Researcher: The target is a putative pre-16S rRNA nuclease from Actinomycetota: MNRGRRLGIDVGAVRVGVAICDPDGVLATPLLTVRRDVDGGADLRAIAGLVAEHDAVGVVVGLPRTLAGREGLAAEAARGFADALSGVLDVPVELSDERLTTVVATRQLRERGVKGRKQRAVVDQAAAVAILQGWLDARRLG

The starting design is a 71-residue minibinder: DEEEEEFRLLTIFFRGVFLQLLRRFERAVRAGKSREILETFVRMLEYFYNIWIGYYRQYLRARREREAREQ

Folding the sequences together gives this model.
Amino acid sequence: MNRGRRLGIDVGAVRVGVAICDPDGVLATPLLTVRRDVDGGADLRAIAGLVAEHDAVGVVVGLPRTLAGREGLAAEAARGFADALSGVLDVPVELSDERLTTVVATRQLRERGVKGRKQRAVVDQAAAVAILQGWLDARRLG
Amino acid sequence: DEEEEEFRLLTIFFRGVFLQLLRRFERAVRAGKSREILETFVRMLEYFYNIWIGYYRQYLRARREREAREQ
């Protein structure tokens, strides 16, 4: 049984949503959002700092294979992000299929152009939580 | 009304998030999870309840405004 906190990651075009769980893997909670930095890597460094700060034992990155209109580009971005994270972390980075209904619904709200900036941030955090919670549920740590 | 429908969808979505979390909390209580974990559940329930109710209030406001225009 692999006990320890894990981070959940929702890779977006502008922002990266981050969730964290308890050491027993019972509940994923919102942690924060970092700005995407494709060219500079500041997003990767921020996440590596969070891994160190919370003594995380792993990272889970959502793979948006069910986003039909943009599935190729979004999935490629998520894979690239996971690969880059793997290069700078000492802990495993796993991709998690985003077929869960809650994750799909969250992305559909985002795609419909939810208008408020605060609403977008809340939806992004819910996406990261859903990704991590789905991964935890599949492993049944708690 | 585009705004009204958006708030309606957000309300329904976050009501679902809250209710699912509430069921998880009930199971955690029955399973005798630690006080720390149960307190985290309570904070999460408060967080999502406030989001849900916030969108519900916006939905009601938008609906009232639409109904006033249609009178």

Where do they meet?

Modeller: Binder helix 1 lies across a nonpolar patch around target L109, V122 and A126, reaching target K115 at one end and Q133 and D137 at the other. Helix 2 covers target V26, L27 and P30. These structures and all binding effects are predictions, so they may be mistaken.

Researcher: In binder helix 2, I37 touches target D22 and V26, and F41 touches target L27. What do I37H and F41V do?

Modeller: Computed binding goes down, and the starting design remains the current lead. The mutant has no reliable placement, but both replacements plausibly reduce nonpolar cover of that loop.

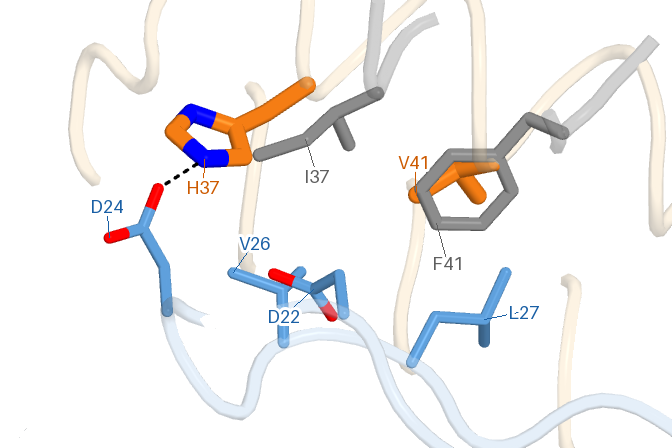
I37H and F41V near target D22, V26 and L27, with old side chains gray, new ones orange and target residues blue. Throughout, dashed lines are the polar contacts of just the one model drawn; the discussion ignores those that don't recur across predictions.

Researcher: What about I37L at that same loop, with F48Y, where the phenylalanine has no steady contact?

Modeller: The modelled interface improves greatly, making this the current lead. L37 keeps target D22 and V26, while Y48 grazes target P30 and V129. Leucine may suit the helix better, but these similar contacts hardly explain the gain, and neither replacement is isolated.

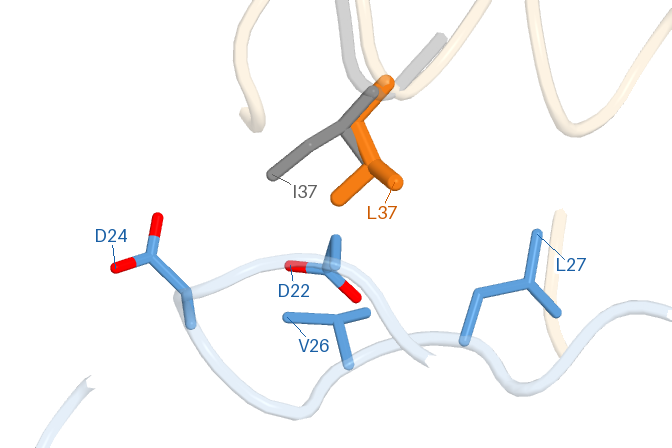
I37L beside target D22, V26 and L27.

Researcher: R24 in helix 1 meets target Q133 and forms a salt bridge with D137; Y55 in helix 2 touches target Q119. How do R24N and Y55V fare?

Modeller: They are predicted to be very damaging. No dependable pose emerges; the shorter side chains may fail to reach their partners.

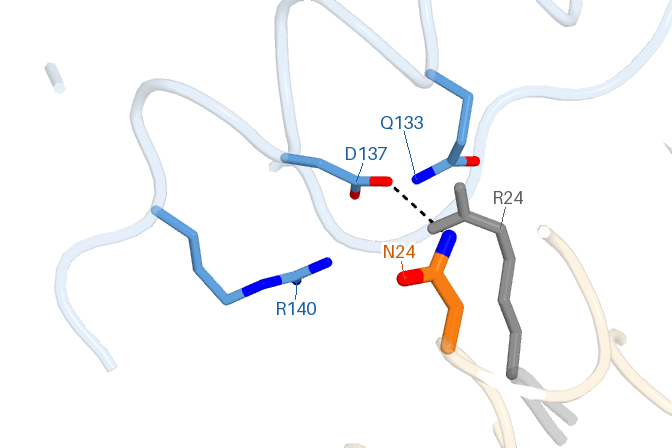
R24N with target Q133, D137 and R140.

Researcher: And R24F with L37F, changing the residues against target D137 and V26?

Modeller: The modelled interaction gets much weaker, leaving the placement uncertain. Phenylalanine cannot hydrogen-bond to aspartate, and a ring at 37 might crowd the target loop.

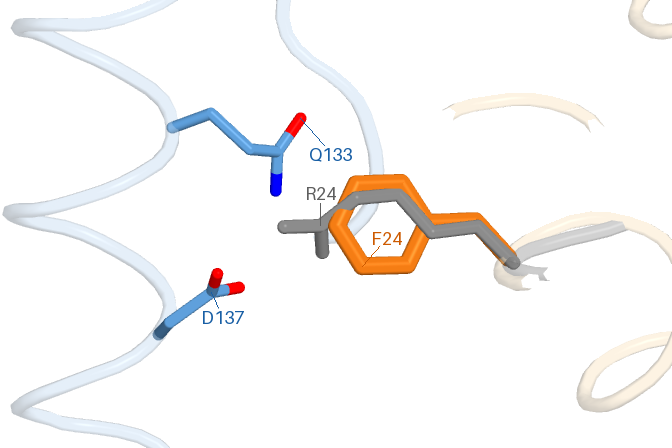
R24F laid onto the earlier pose, near target Q133 and D137.

Researcher: Suppose R24Q changes that D137 partner, and K33W replaces a binder loop lysine that grazes target V26?

Modeller: That is expected to reduce affinity sharply. Without a trustworthy pose, contacts cannot tell us which replacement matters.

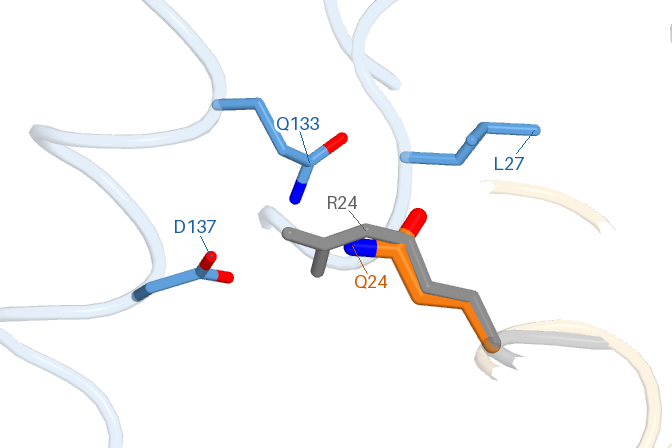
R24Q laid onto the earlier pose, near target L27, Q133 and D137.

Researcher: What if the lysine by target V26 takes K33R, alongside R27F at a helix 1 position without steady contact?

Modeller: Computed binding goes up, and both replacements enter the current lead. R33 rests more fully on target V26, binder E2 gains a salt bridge to target K115, and F27 finds no steady partner. Arginine's broader end may help, though F27 could contribute indirectly.

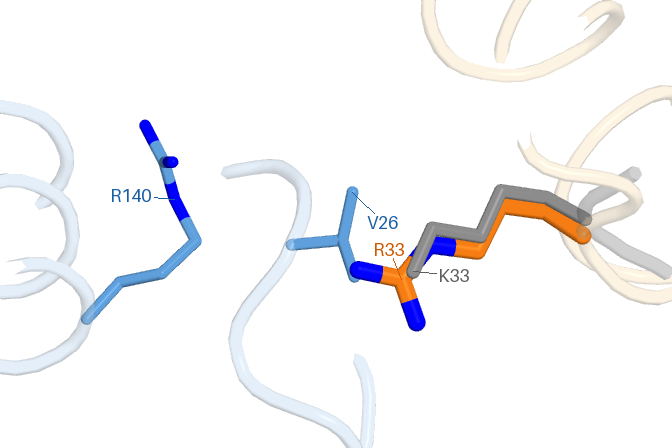
K33R with target V26 and R140.

Researcher: In helix 1, L10 touches target V114, and F13 sits among target A105, T106, L109 and A126. What follows from L10P and F13A?

Modeller: The modelled interface deteriorates severely. P10 meets target L109, and A13 keeps only target A105. Removing the ring probably leaves a hollow, while proline may distort the helix.

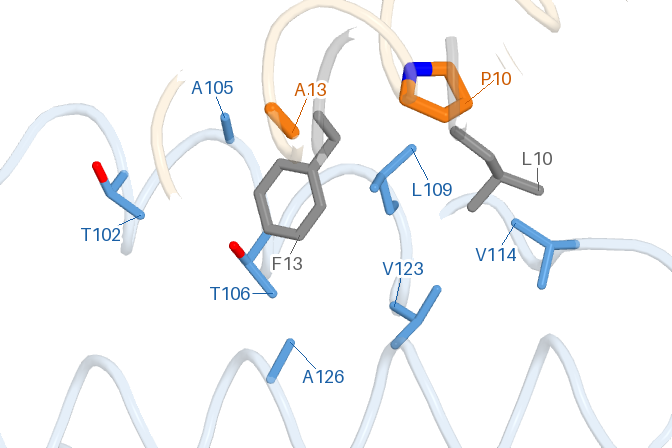
F13A and L10P among target A105, L109, V114 and A126.

Researcher: How about L37P and I51F in helix 2, where L37 meets target D22 and V26, and I51 meets target V122?

Modeller: The pair is predicted to be highly damaging, and no clear pose forms. Proline lacks the backbone hydrogen a helix uses, making it a suspect, though the larger ring could also interfere.

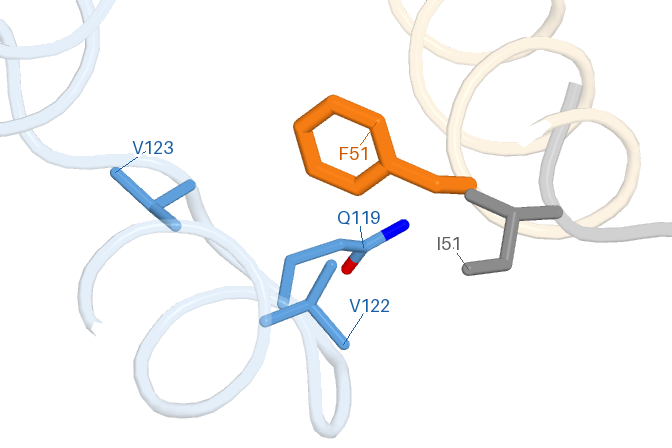
I51F near target Q119, V122 and V123.

Researcher: F14 lies against target V122 and A126, while T40 brushes target L27 and T29. What about F14I and T40N?

Modeller: Computed binding drops steeply. I14 only skims target V122 and N40 skims target L27, although binder F7 gains target Q119. Isoleucine probably cannot cover the nonpolar surface the ring does.

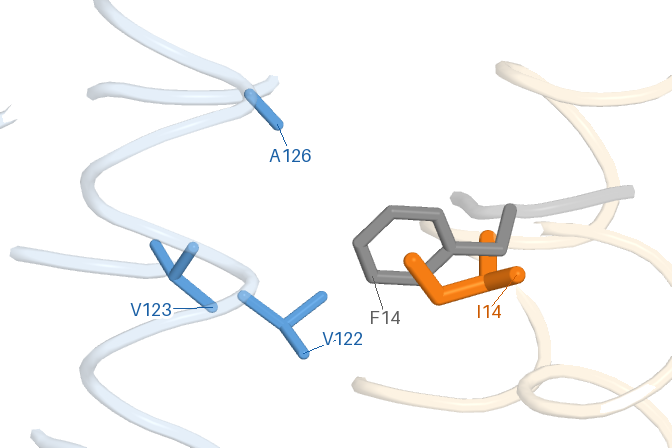
F14I beside target V122, V123 and A126.

Researcher: R33 and F41 both touch target V26, and F41 also covers target L27. What happens with R33M and F41P?

Modeller: The modelled interaction becomes far weaker. M33 keeps target V26 and P41 keeps only target L27, while the binder shifts and L37 leaves target D22. Proline within helix 2 may disturb the whole fit.

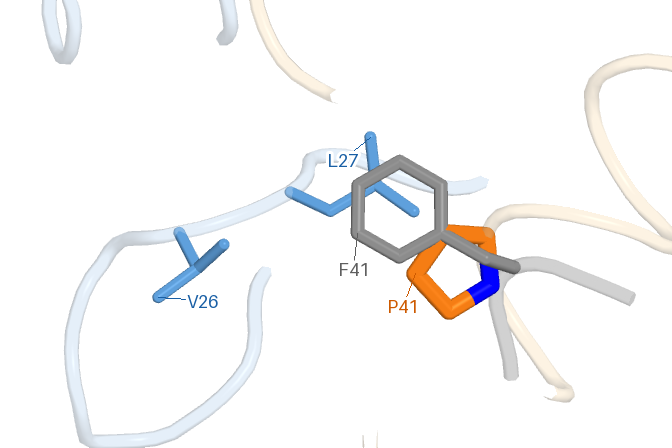
F41P beside target V26 and L27.

Researcher: And L10F with Y47V, where L10 touches target V114 and Y47, in helix 2, touches target P30?

Modeller: A large reduction in affinity is expected. F10 grazes target L109, V47 meets target V122, and the shifted binder loses its links to target V114 and K115. Changing bulk on both helices may alter how they settle.

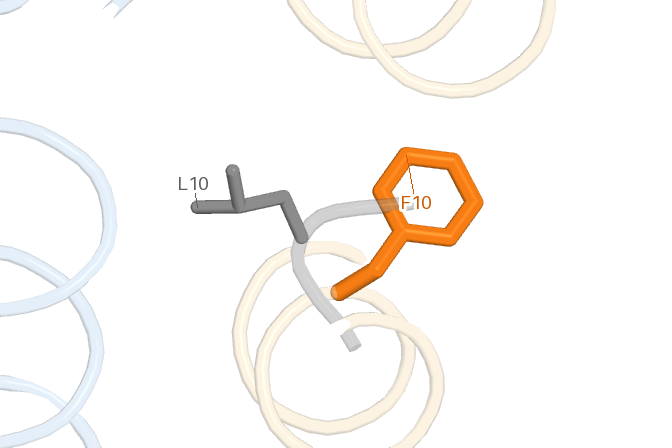
L10F with the old binder laid onto the new pose and no target residue close enough to draw.

Researcher: What do F14Y and R24D do to the positions facing target V122 and A126, and target Q133 and D137?

Modeller: Computed binding falls a long way. In a shifted pose, Y14 meets target T102 and hydrogen-bonds to T106, while binder D24 has no steady contact. The hydroxyl may favor a more polar setting, and target D137 may repel the aspartate.

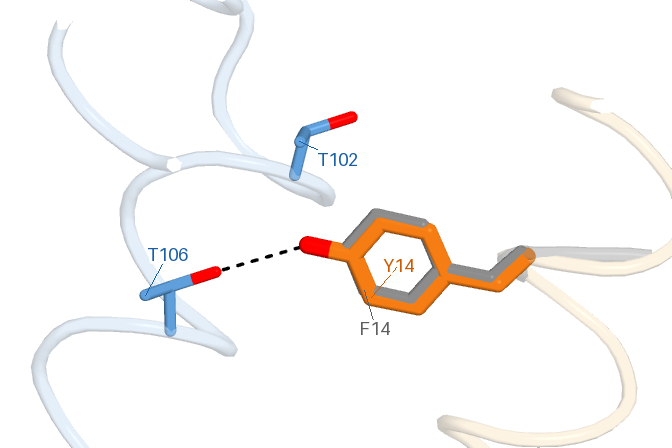
F14Y near target T102 and T106, with the old binder laid onto the new pose.

Researcher: Consider L10A, shortening the residue against target V114, with N50R, at a helix 2 position lacking steady contact.

Modeller: This mutant is predicted to be tolerated, with about the same binding, so the current lead stays. A10 brushes target L109 and R50 has no steady partner. The bonds to target K115 disappear, suggesting that neither they nor leucine's bulk are essential.

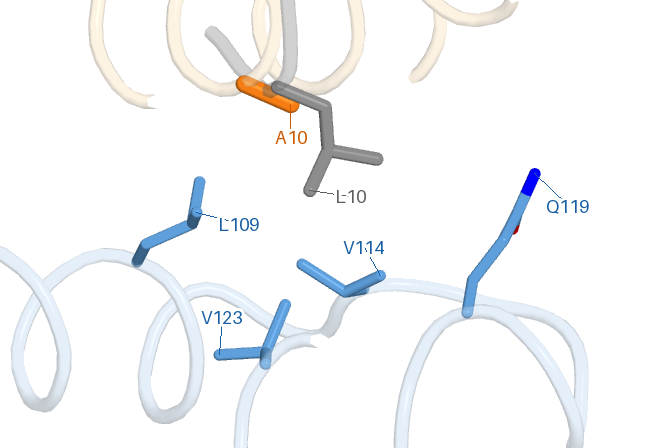
L10A with target L109, V114, Q119 and V123.

Researcher: What about F13M, in the patch around target L109, and Y47Q, at the contact with target P30?

Modeller: The modelled interface deteriorates. M13 retains target T106 and L109 but loses A105 and A126, and Q47 makes no lasting contact. Both may supply less packing surface than the rings.

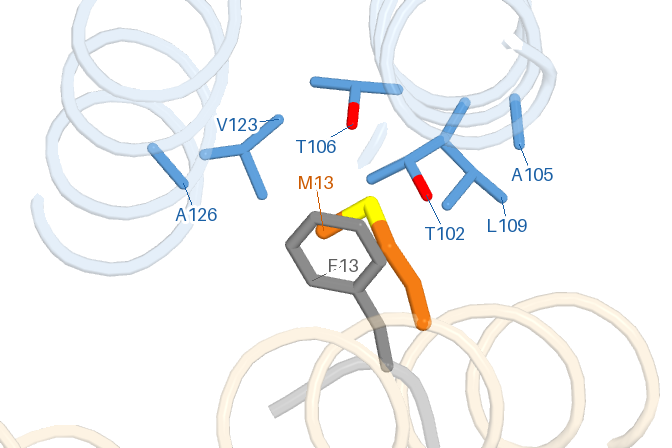
F13M among target A105, T106, L109 and A126.

Researcher: L37 rests on target D22 and V26, and Y48 grazes target P30 and V129. How do L37E and Y48W compare?

Modeller: They are expected to reduce affinity greatly. W48 lies against target P30 and A126, but E37 brings negative charge close to target D22 and D24. Repulsion plausibly outweighs any added packing.

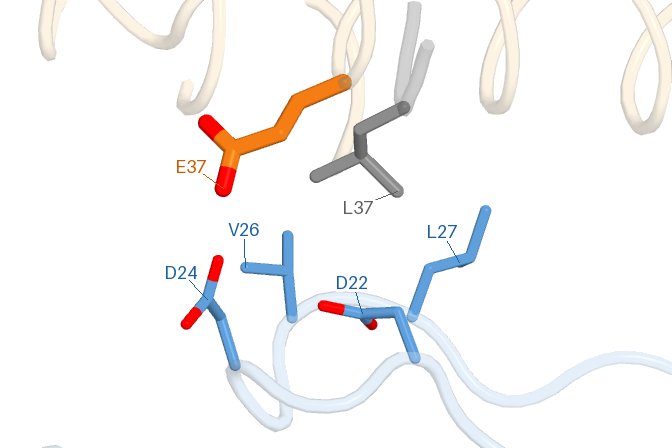
L37E near target D22, D24, V26 and L27.

Researcher: And L10V with Y47H, at the contacts with target V114 and P30 respectively?

Modeller: The modelled interaction gets weaker. V10 meets target L109, and H47 only brushes target P30. Since alanine at 10 appears tolerated, reduced packing at 47 is a reasonable suspect, though valine also suits helices less well.

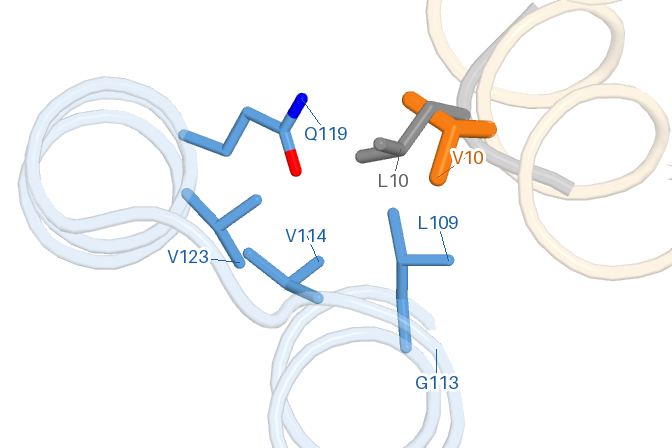
L10V with target L109, V114, Q119 and V123.

Researcher: What if F14Y, facing target V122 and A126, is combined with L37P, facing target D22 and V26?

Modeller: Computed binding goes down drastically, with no credible pose. Both replacements appear in earlier unfavorable mutants, consistent with a misplaced hydroxyl and a strained helix, but neither appears alone.

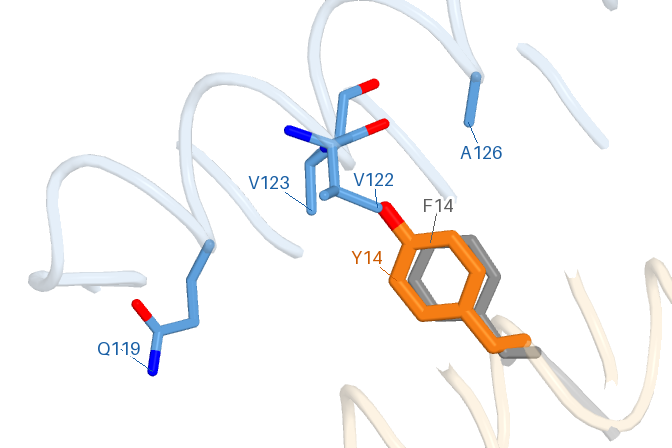
F14Y laid onto the earlier pose, near target V122, V123 and A126.

Researcher: E6 in helix 1 touches target V114 and hydrogen-bonds to the K115 backbone; R24 still pairs with target D137. What about E6M and R24S?

Modeller: The pair is predicted to be advantageous and joins the current lead. M6 keeps target V114, while S24 keeps target Q133 and hydrogen-bonds to D137. Binder F13 gains target V123 and A127, and Q20 bonds to the target A130 backbone, although E2 loses its salt bridge and I51 leaves target V122. Serine may let the helix settle closer while preserving a polar link, but methionine could share the credit.

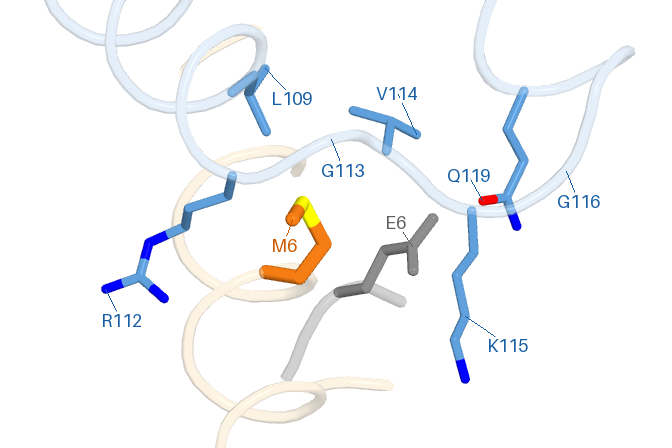
E6M near target R112, V114 and K115.

Researcher: F13 now touches target T102, A105, L109, V123, A126 and A127, and L21 touches target Q133. What do F13Y and L21Q bring?

Modeller: The modelled interface deteriorates sharply. Y13 hydrogen-bonds to the backbone of target V123 and A127 but loses A105, and Q21 hydrogen-bonds to target Q133. Those bonds may not repay the cost of stripping water from the polar groups.

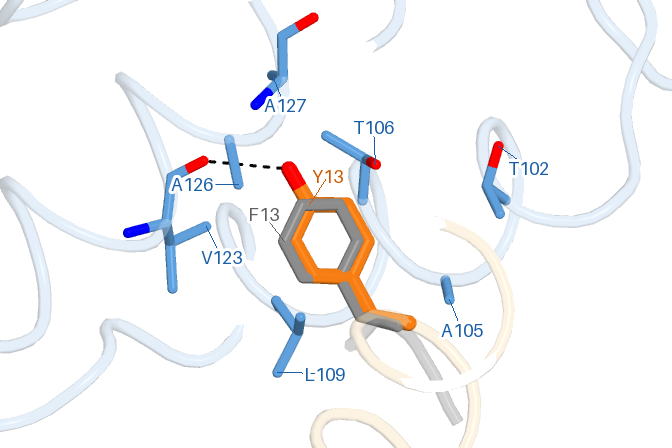
F13Y among target T102, L109, V123, A126 and A127.

Researcher: Which design comes out best overall?

Modeller: The one carrying E6M, R24S, R27F, K33R, I37L and F48Y, with a confidently modelled interface and far better predicted binding than the start: DEEEEMFRLLTIFFRGVFLQLLRSFEFAVRAGRSRELLETFVRMLEYYYNIWIGYYRQYLRARREREAREQ

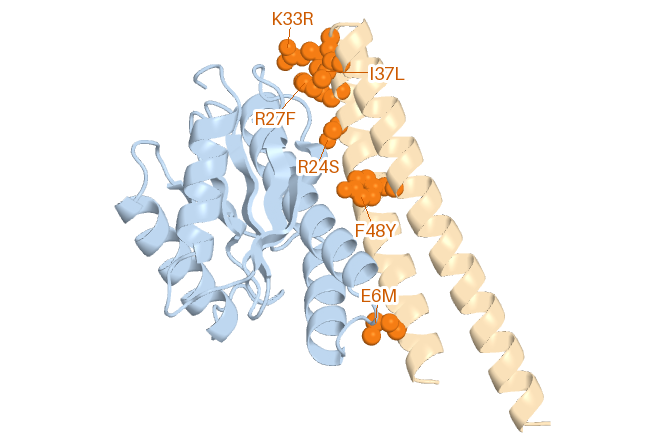
The final complex, with target pale blue, binder pale orange and side chains that differ from the start as orange spheres.

Researcher: What does this target want from a binder?

Modeller: The predictions favor a nonpolar core, with binder F13 between target L109 and A126, and F14 against target V122 and V123. On helix 2, they favor hydrophobic L37 and F41 over target V26 and L27, with M44 by target P30 and tyrosines at 47 and 48. At the edges, the preferred design has M6 on target V114, R33 on target V26, and a small hydrogen-bonding serine at 24 facing target D137. Position 10 seems able to accept alanine.

Because replacements come in pairs, individual preferences remain inferences. Still, the predictions argue against prolines in the helices, smaller or hydroxyl-bearing side chains at 13 and 14, and acidic residues at 24 or 37, where the target presents its own aspartates.